The target is a lipocalin-like domain-containing protein from an Acidobacteriota bacterium: MLAMSVVPSSVRAACTNHTGAGTWGFSTSGSIPAIGAVAATGIFTQDVSGKITGKQTRSLNGDIADETFTGTGTINPDCTGTATIQVFESGVLVRTTTLNVVYDDGGREARAVFTSLVLADGTSLPTIITFEARRVFPKKSD

The starting binder is an antibody Fv: VH: QVQLQQPGAELVQPGTSVRLSCKASGYPFTYFPMHWVKQRPGQGLEWIGEILIYFKQINYNEKFKTKATLTVDKSSSTAYMQLSSLTSEDSAVYYCTRKDAKTLAFAYWGQGTLVTVSA VL: DIQMTQSPASLSASVGETVTITCRASGNIGNRLAWYQQKQGKSPQLLVYNANKLADGVPSRFSGSESGTQYSLKINSLQPEDFGSYYCQHNYELPFTFGSGTKLELK

Computed backbone of the complex, before any changes:
């Protein structure tokens, strides 16, 4: 009887790995102070294990490129989380980023800030970049 | 087989400029920064700066910001460093070098170009 | 800027001896330290990265270590090809800086 509940029904609704699972549309905007203004928009999937794959179009000071990415994310019961993302251009790893994420609106939206950006050669660049995402295919309306 | 090819020597006059070349091969040139290092005879190594080719951005050591100008020609996979207003203090070996993605250290070096500023 | 204080400036040793070269960083660089060997008239070659990892092809008689802001390169049982100059270098933040070097000479 006690072994039936992983999350007690009397606890506030908590986030789980399922909170992040699905298909997400997103945008990013901000700057890399040493380089200039950045923006991107794209789409990704995240599975229940936290594995992320996706694609985006990014603008770096108006220079447009198409990129793909892979990564991993974790989600805490308090609906915070982290992600590590490897970004590729033409199949070549160009940077790795980390993010601190918050899931809200019943897990239909996520917002984040970049916490690091590291080039393929290990050069670390400070960032001021935010991330906003919504589910592409939400469940039935609440 | 990453290779960085530099000419062996340059003999130049004081007060002039020289442009040093570094031709890269064996890797996707635009996706890796190129770094430059100065070594005076009998002295240590000094990092001059880097060109982040992918980002079109240059970071200079402040000591060299008015001395060196870093550029690239993507079509020939060649990095360049121009040294201006040459003096005897600029007589040195100049290396181009690239970091390795696994080690994050300078694993690939050109042979170096000896710049001699005639007296 | 973070400075690397390297010692000794020169060192004479015989084949078969064990030597240690040290560098001290003026600030915290974690494990972001590399060691390079430079033979006369040649470009530097990477020996150690991340303070204690050997680069590919480097003999196991070389080892690196760290304690706080102090870093050491140890060469066990010197071979004739080990004589030359050695430099430490941090790659933690810009500008990257090198130690002043240690010339290892045959005695």
């Amino acid at each position: 009887m006690l072994a039936m509940s992983v999350v007690p029904s009397s606890v506030r609704a908590a986030c789980t790995n399922h909170t992040g699972a699905g298909t997400w549309g997103f945008s990013t905007s901000g700057s890399i102070p040493a380089i200039g203004a950045v923006a991107a928009t794209g789409i990704f999937t995240q599975d229940v294990s936290g594995k992320i794959t996706g694609k985006q179009t990014r603008s770096l000071n108006g220079d447009i490129a198409d990129e793909t990415f892979t990564g991993t994310g974790t989600i805490n019961p308090d609906c915070t989380g982290t992600a590590t993302i490897q970004v590729f251009e033409s199949g070549v790893l160009v940077r790795t980023t980390t993010l601190n994420v918050v899931y809200d609106d019943g897990g239909r939206e996520a917002r984040a800030v970049f916490t690091s950006l590291v080039l393929a050669d290990g050069t670390s660049l400070p960032t001021i970049i935010t991330f906003e995402a919504r589910r592409v295919f939400p469940k039935k309306s609440d | 087989q990453v290779q960085l090819q530099q000419p062996g020597a340059e003999l130049v006059q004081p007060g002039t400029s020289v442009r040093l070349s570094c031709k890269a091969s064996g890797y996707p040139f635009t996706y890796f920064p190129m770094h430059w290092v100065k070594q005076r005879p009998g002295q240590g190594l000094e990092w001059i700066g880097e060109i982040l080719i992918y980002f079109k951005q240059i970071n200079y050591n402040e000591k060299f910001k008015t001395k060196a100008t870093l550029t690239v020609d993507k079509s020939s996979s060649t990095a360049y460093m121009q040294l201006s207003s040459l003096t005897s203090e600029d007589s040195a070996v100049y290396y181009c070098t690239r970091k390795d993605a696994k080690t994050l250290a300078f694993a690939y070096w050109g042979q170096g170009t000896l710049v001699t500023v005639s007296a | 800027d973070i400075q690397m204080t390297q010692s000794p400036a020169s060192l004479s040793a015989s084949v078969g001896e064990t030597v240690t070269i040290t560098c001290r960083a003026s600030g915290n660089i974690g494990n972001r330290l590399a060691w390079y060997q430079q033979k006369q008239g040649k470009s530097p070659q990477l020996l150690v990265y991340n303070a204690n990892k050997l680069a590919d092809g480097v003999p196991s008689r070389f080892s690196g270590s760290e304690s706080g802001t102090q870093y050491s390169l140890k060469i066990n049982s010197l071979q004739p090809e080990d004589f030359g100059s050695y430099y430490c270098q941090h790659n933690y933040e810009l500008p990257f800086t090198f130690g002043s070097g240690t010339k290892l000479e045959l005695k």

The site combines strand residues, including Arg58, Leu60, Glu67, Glu89 and Val94, with loops around Ile35 and from Leu119 to Leu125. Binder residues are marked HC (heavy chain) or LC (light chain), and unmarked residues belong to the target. Numbering is sequential along each chain. All structures and binding effects are computed and would need experimental confirmation.

## Variant 1

Introducing HC p.Tyr54Ser and HC p.Leu104Ala decreases predicted affinity relative to the starting design. Both shrink side chains, in CDR-H2 and CDR-H3 respectively. Neither design can be placed reliably on the target, so contacts offer no explanation.

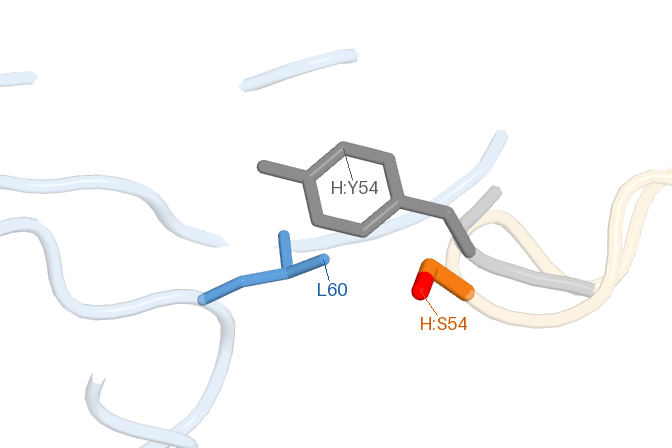
HC p.Tyr54Ser near Leu60, with the earlier binder overlaid on the new pose: old side chain gray, new one orange, target residues blue. Only one of the repeated predictions is pictured each time, with dashes for its possible hydrogen bonds; only those that persist from model to model count as bonds in the text.

## Variant 2

With HC p.Pro33His in place, the binder is predicted to underperform the starting design. A rigid CDR-H1 proline becomes a larger, polar residue, but the binding mode remains uncertain, as does the cause.

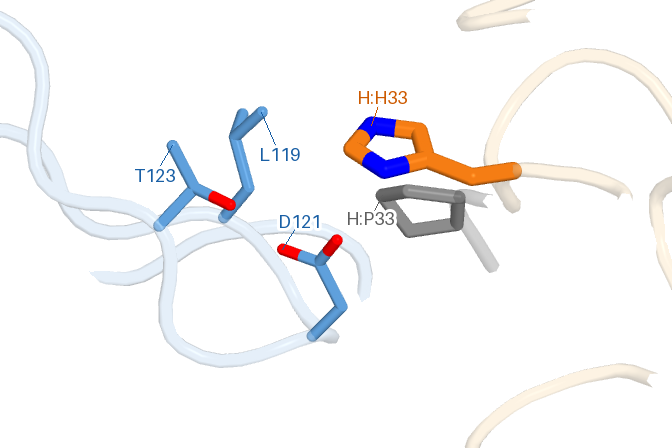
HC p.Pro33His with Leu119, Asp121 and Thr123.

## Variant 3

Should the binder carry HC p.Tyr54Glu and HC p.Phe55Leu, its affinity is expected to fall. CDR-H2 trades neighboring rings for an acid and an aliphatic group, again without a dependable pose. The starting design remains the current lead.

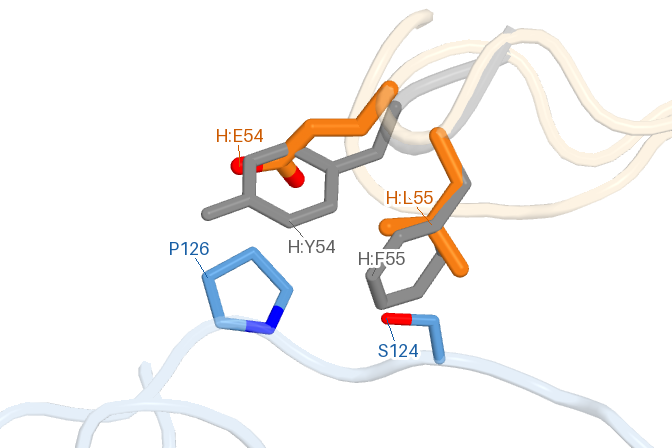
HC p.Tyr54Glu and HC p.Phe55Leu near Ser124 and Pro126, with the earlier binder overlaid.

## Variant 4

Introduce HC p.Phe55Tyr and LC p.Lys53Asn, and the result is a large improvement in predicted binding. A defined pose emerges: HC Tyr55 rests against the hydrophobic Ile35, Leu60 and Leu119 and hydrogen-bonds to the Val94 backbone. LC Asn53, in CDR-L2, makes no persistent contact. This suggests that the added hydroxyl matters, although neither change is tested alone. Both are carried forward.

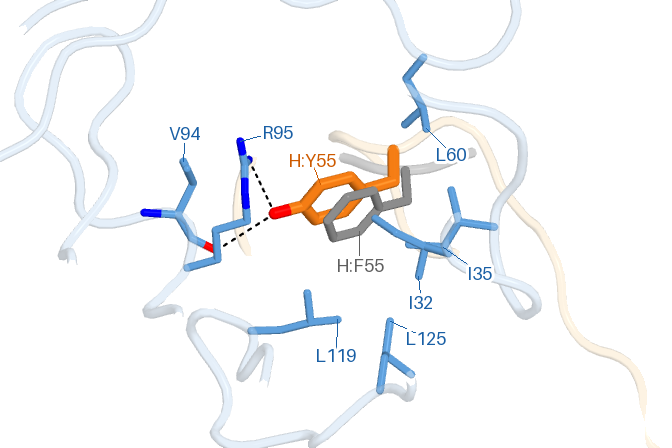
HC p.Phe55Tyr with Ile35, Leu60, Val94 and Leu119.

## Variant 5

HC p.Tyr54Arg with HC p.Ala101Val is predicted to be strongly detrimental relative to the current lead. There, HC Tyr54 hydrogen-bonds to Arg58 and Glu67 and lies against Glu89 and Val94, while HC Ala101 in CDR-H3 touches Asp121. The variant has no reliable pose, perhaps because arginine repels Arg58 or valine crowds Asp121.

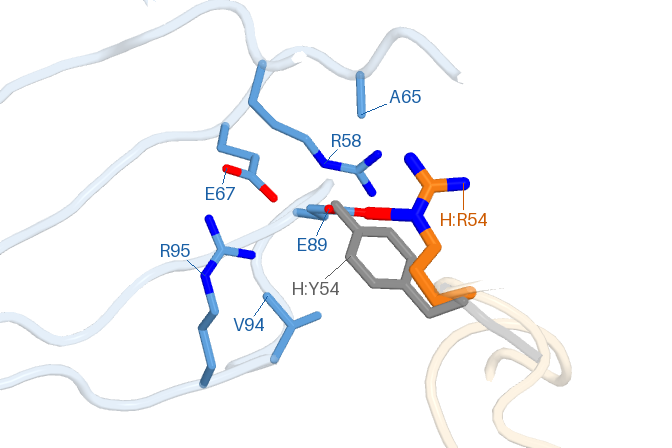
HC p.Tyr54Arg with Arg58, Glu67, Glu89 and Val94.

## Variant 6

Introducing HC p.Phe32Leu and HC p.Lys99Tyr sharply decreases predicted affinity. In the current lead, HC Phe32 in CDR-H1 covers Ala120 and Asp121, while HC Lys99 in CDR-H3 lies along Asp121 and hydrogen-bonds to Thr123. Both changes thus affect the grip on one target loop, which may explain why the pose becomes uncertain.

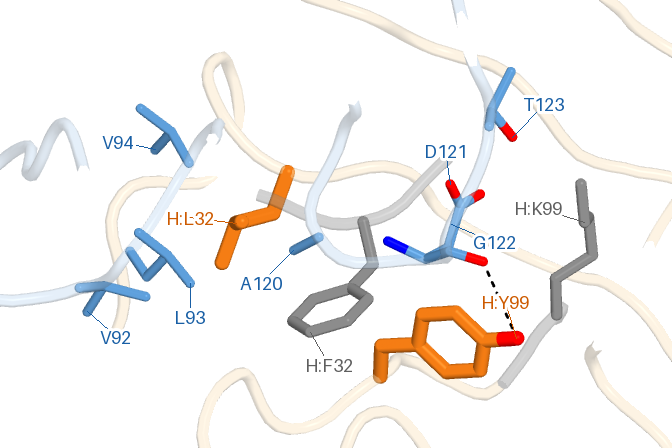
HC p.Phe32Leu and HC p.Lys99Tyr with Ala120, Asp121 and Thr123.

## Variant 7

With HC p.Phe32Tyr in place, the binder is predicted to outperform the current lead. The ring meets Ala120 and Asp121 as before, so these contacts do not explain the gain. A hydroxyl may simply suit the polar surroundings of Asp121. The change is kept.

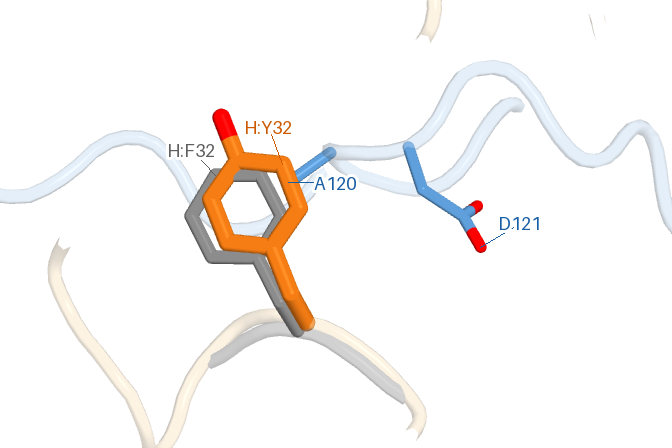
HC p.Phe32Tyr with Ala120 and Asp121.

## Variant 8

Should the binder carry HC p.Tyr31Met and HC p.Tyr55Thr, its affinity is expected to fall steeply. HC Tyr31 in CDR-H1 hydrogen-bonds to Glu89 and touches Val92 and Val94, whereas methionine retains only Val94. HC Thr55 reaches Ala34 and Ile35 but gives up Leu60, Leu119 and hydrogen bonds to Arg95 and the Val94 backbone. The pose also shifts, so these losses cannot be read as purely local.

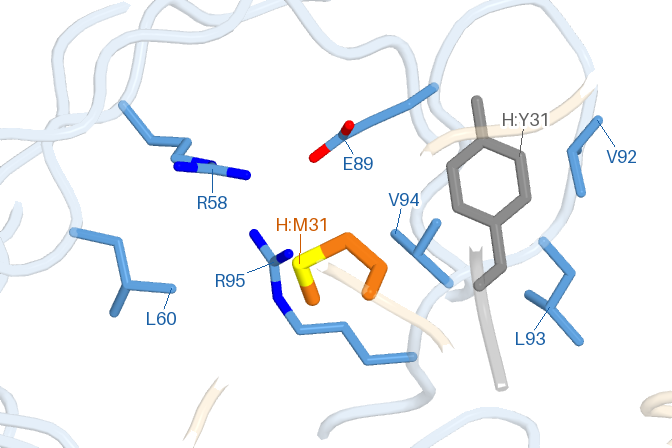
HC p.Tyr31Met with Glu89, Val92 and Val94.

## Variant 9

Introduce HC p.Ala105Gly, and predicted binding shows essentially no shift. Neither residue at this CDR-H3 position engages the target consistently, so the methyl group appears dispensable. The current lead keeps its alanine.

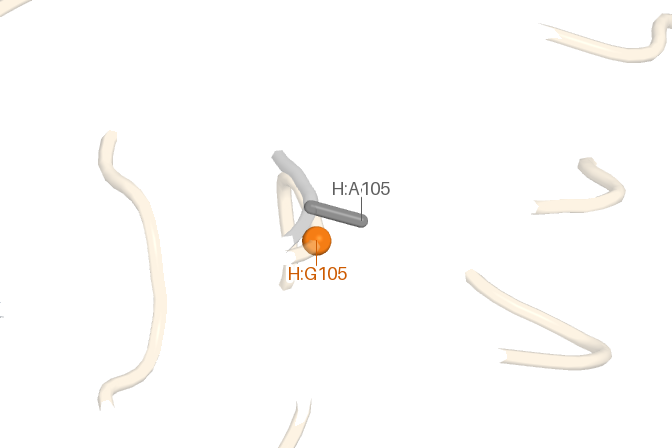
HC p.Ala105Gly, with no target residue close enough to draw.

## Variant 10

HC p.Lys99Phe is predicted to be strongly detrimental to binding. Phenylalanine can neither hydrogen-bond to Thr123 nor offer a positive charge beside Asp121, and the binder loses its defined placement. This isolated change suggests that the position needs a flexible, polar side chain.

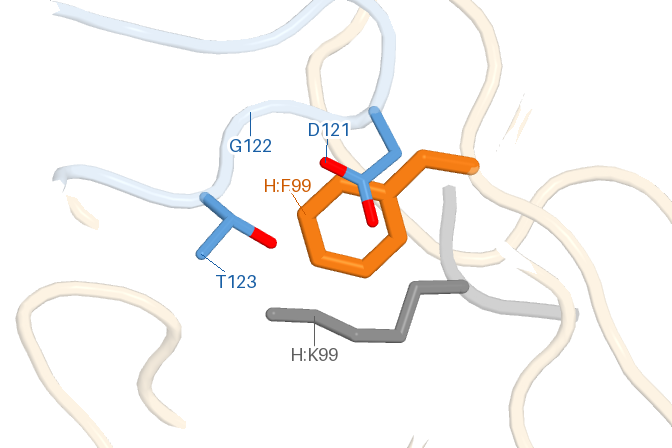
HC p.Lys99Phe with Asp121, Gly122 and Thr123.

## Variant 11

Introducing HC p.Tyr32Trp greatly decreases predicted affinity. Phenylalanine and tyrosine both fit against Ala120 and Asp121, but tryptophan yields no trustworthy pose. Its fused rings are plausibly too bulky for this space.

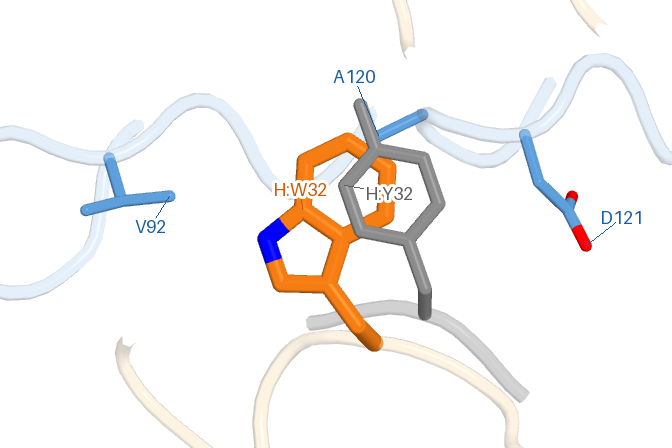
HC p.Tyr32Trp with Val92, Ala120 and Asp121.

## Variant 12

With HC p.Tyr54Ser in place, the binder is predicted to fall far short of the current lead. Tyrosine bridges Arg58 and Glu67 by hydrogen bonds while packing against Arg58, Glu89 and Val94. With serine the pose is unresolved. A hydroxyl alone seems insufficient without the ring's reach and surface.

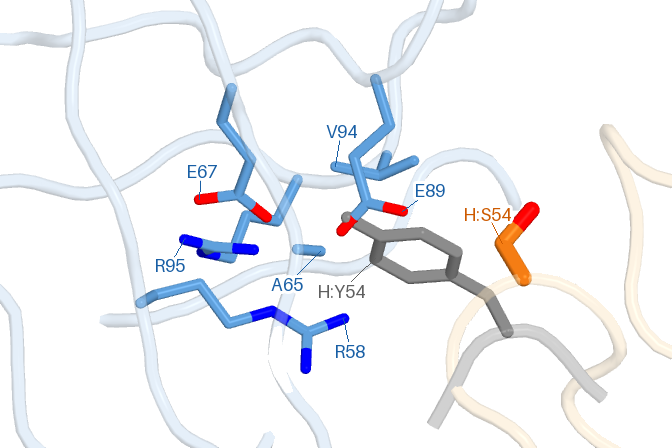
HC p.Tyr54Ser with Arg58, Glu67, Glu89 and Val94.

## Variant 13

Should the binder carry HC p.Gln57His and HC p.Lys99Arg, its affinity is expected to rise. In CDR-H2, HC His57 keeps glutamine's contact with Ile35 and adds packing against Ala34 and a hydrogen bond to its backbone. HC Arg99 preserves lysine's charge and its contacts with Asp121 and Thr123.

Elsewhere, HC Pro33 gains Leu119, HC Leu52 gains Leu125, and HC Tyr54 forms a hydrogen bond to Glu89. Losses include the bond from HC Tyr55 to the Val94 backbone. The benefit cannot be assigned to either change, and both enter the current lead.

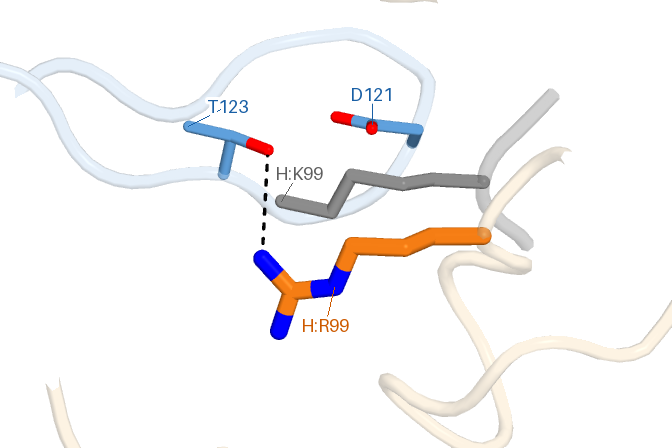
HC p.Lys99Arg with Asp121 and Thr123.

## Variant 14

Introduce HC p.Tyr31His, and predicted binding declines. Histidine retains the Glu89 hydrogen bond and the packing against Val92 and Val94, so local contacts do not explain the result. The effect may be indirect: the recently gained contacts of HC Pro33, HC Leu52 and HC Tyr54 disappear, although HC Tyr55 recovers its bond to Val94.

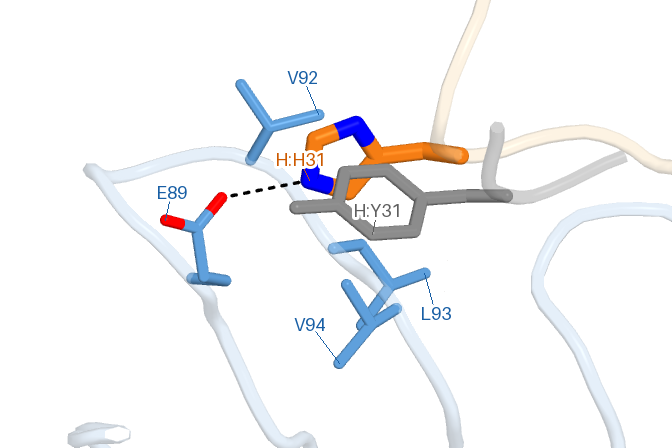
HC p.Tyr31His with Glu89, Val92 and Val94.

## Variant 15

HC p.Tyr31Lys with HC p.Tyr54Thr is predicted to be highly detrimental. HC Lys31 touches Val92 and Ala120 but, despite its charge, loses the bond to Glu89. HC Thr54 touches Val94 and bonds to Arg58 through its own backbone, abandoning Glu67 and Glu89. Disengagement from these acidic residues probably contributes to the decline.

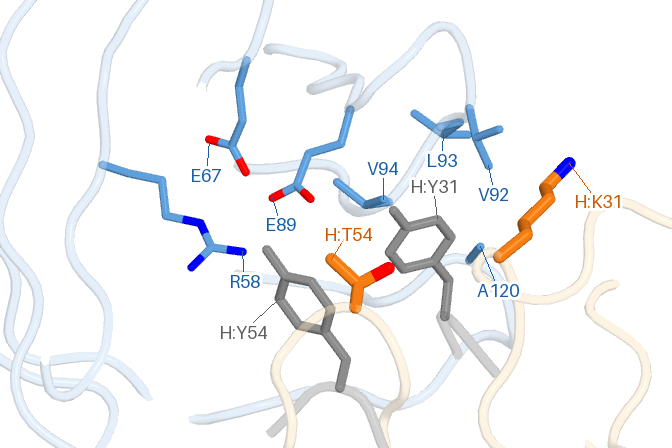
HC p.Tyr31Lys and HC p.Tyr54Thr with Arg58, Glu67, Glu89, Val92 and Ala120.

## Variant 16

Introducing HC p.Tyr32Glu and HC p.Tyr55Arg sharply decreases predicted affinity. No dependable pose remains, but the current lead suggests possible causes. Glutamate would sit beside the like-charged Asp121, and arginine would bring a charge among Ile32, Ile35, Leu60, Leu119 and Leu125.

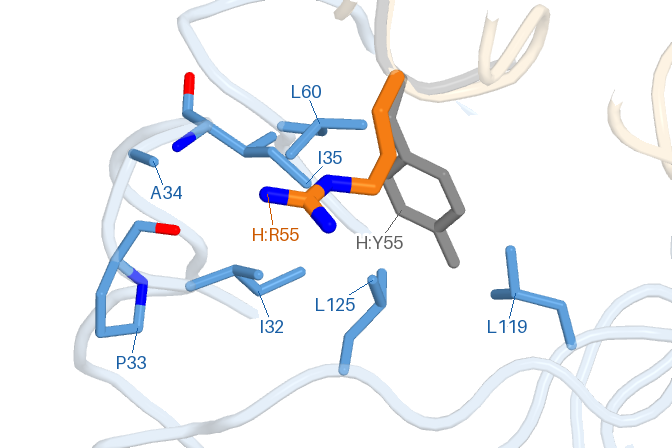
HC p.Tyr55Arg overlaid on the earlier pose, with Ile32, Ile35, Leu60, Leu119 and Leu125.

## Variant 17

With HC p.Tyr55Phe and HC p.Arg99Tyr in place, the binder is predicted to underperform the current lead by a wide margin. HC Phe55 keeps the same hydrophobic partners, while HC Tyr99 still touches Asp121 but loses the Thr123 hydrogen bond. New contacts from HC Tyr31 and HC Tyr54 do not compensate. The result fits the earlier aromatic changes at HC position 99, though the missing hydroxyl at HC position 55 may also matter.

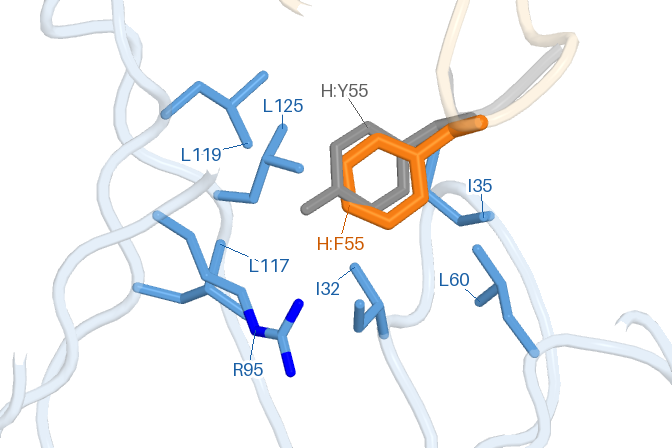
HC p.Tyr55Phe with Ile32, Ile35, Leu60, Leu119 and Leu125.

## The resulting design

Variant 13 is the best overall and is predicted to bind far better than the starting design. It carries HC p.Phe32Tyr, HC p.Phe55Tyr, HC p.Gln57His, HC p.Lys99Arg and LC p.Lys53Asn.

Its sequence is: VH: QVQLQQPGAELVQPGTSVRLSCKASGYPFTYYPMHWVKQRPGQGLEWIGEILIYYKHINYNEKFKTKATLTVDKSSSTAYMQLSSLTSEDSAVYYCTRRDAKTLAFAYWGQGTLVTVSA VL: DIQMTQSPASLSASVGETVTITCRASGNIGNRLAWYQQKQGKSPQLLVYNANNLADGVPSRFSGSESGTQYSLKINSLQPEDFGSYYCQHNYELPFTFGSGTKLELK

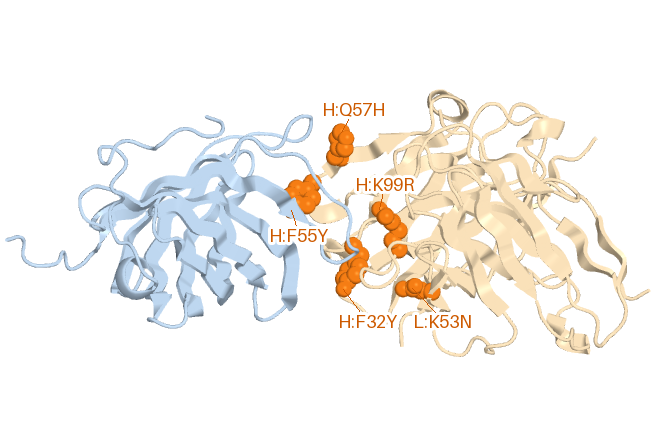
The final complex, with the target pale blue, the binder pale orange and side chains that differ from the start as orange spheres.

The predictions favor an interface carried by the heavy chain and rich in tyrosine, which combines a packing surface with a hydrogen-bonding tip. HC Tyr55 occupies the hydrophobic patch around Ile35, Leu60 and Leu119, with HC His57 alongside at Ala34. HC Tyr54 links Arg58, Glu67 and Glu89, and HC Tyr31 spans Glu89, Val92 and Val94. HC Lys56 adds a salt bridge to Asp63, whose value is untested.

At the Asp121 loop, the predictions favor a single aromatic ring at HC position 32, preferably tyrosine, and a long, positively charged hydrogen-bond donor, lysine or arginine, at HC position 99. They argue against tryptophan at HC position 32, phenylalanine or tyrosine at HC position 99, and smaller or charged replacements for HC Tyr31, HC Tyr54 and HC Tyr55, although much of that last evidence comes from paired changes.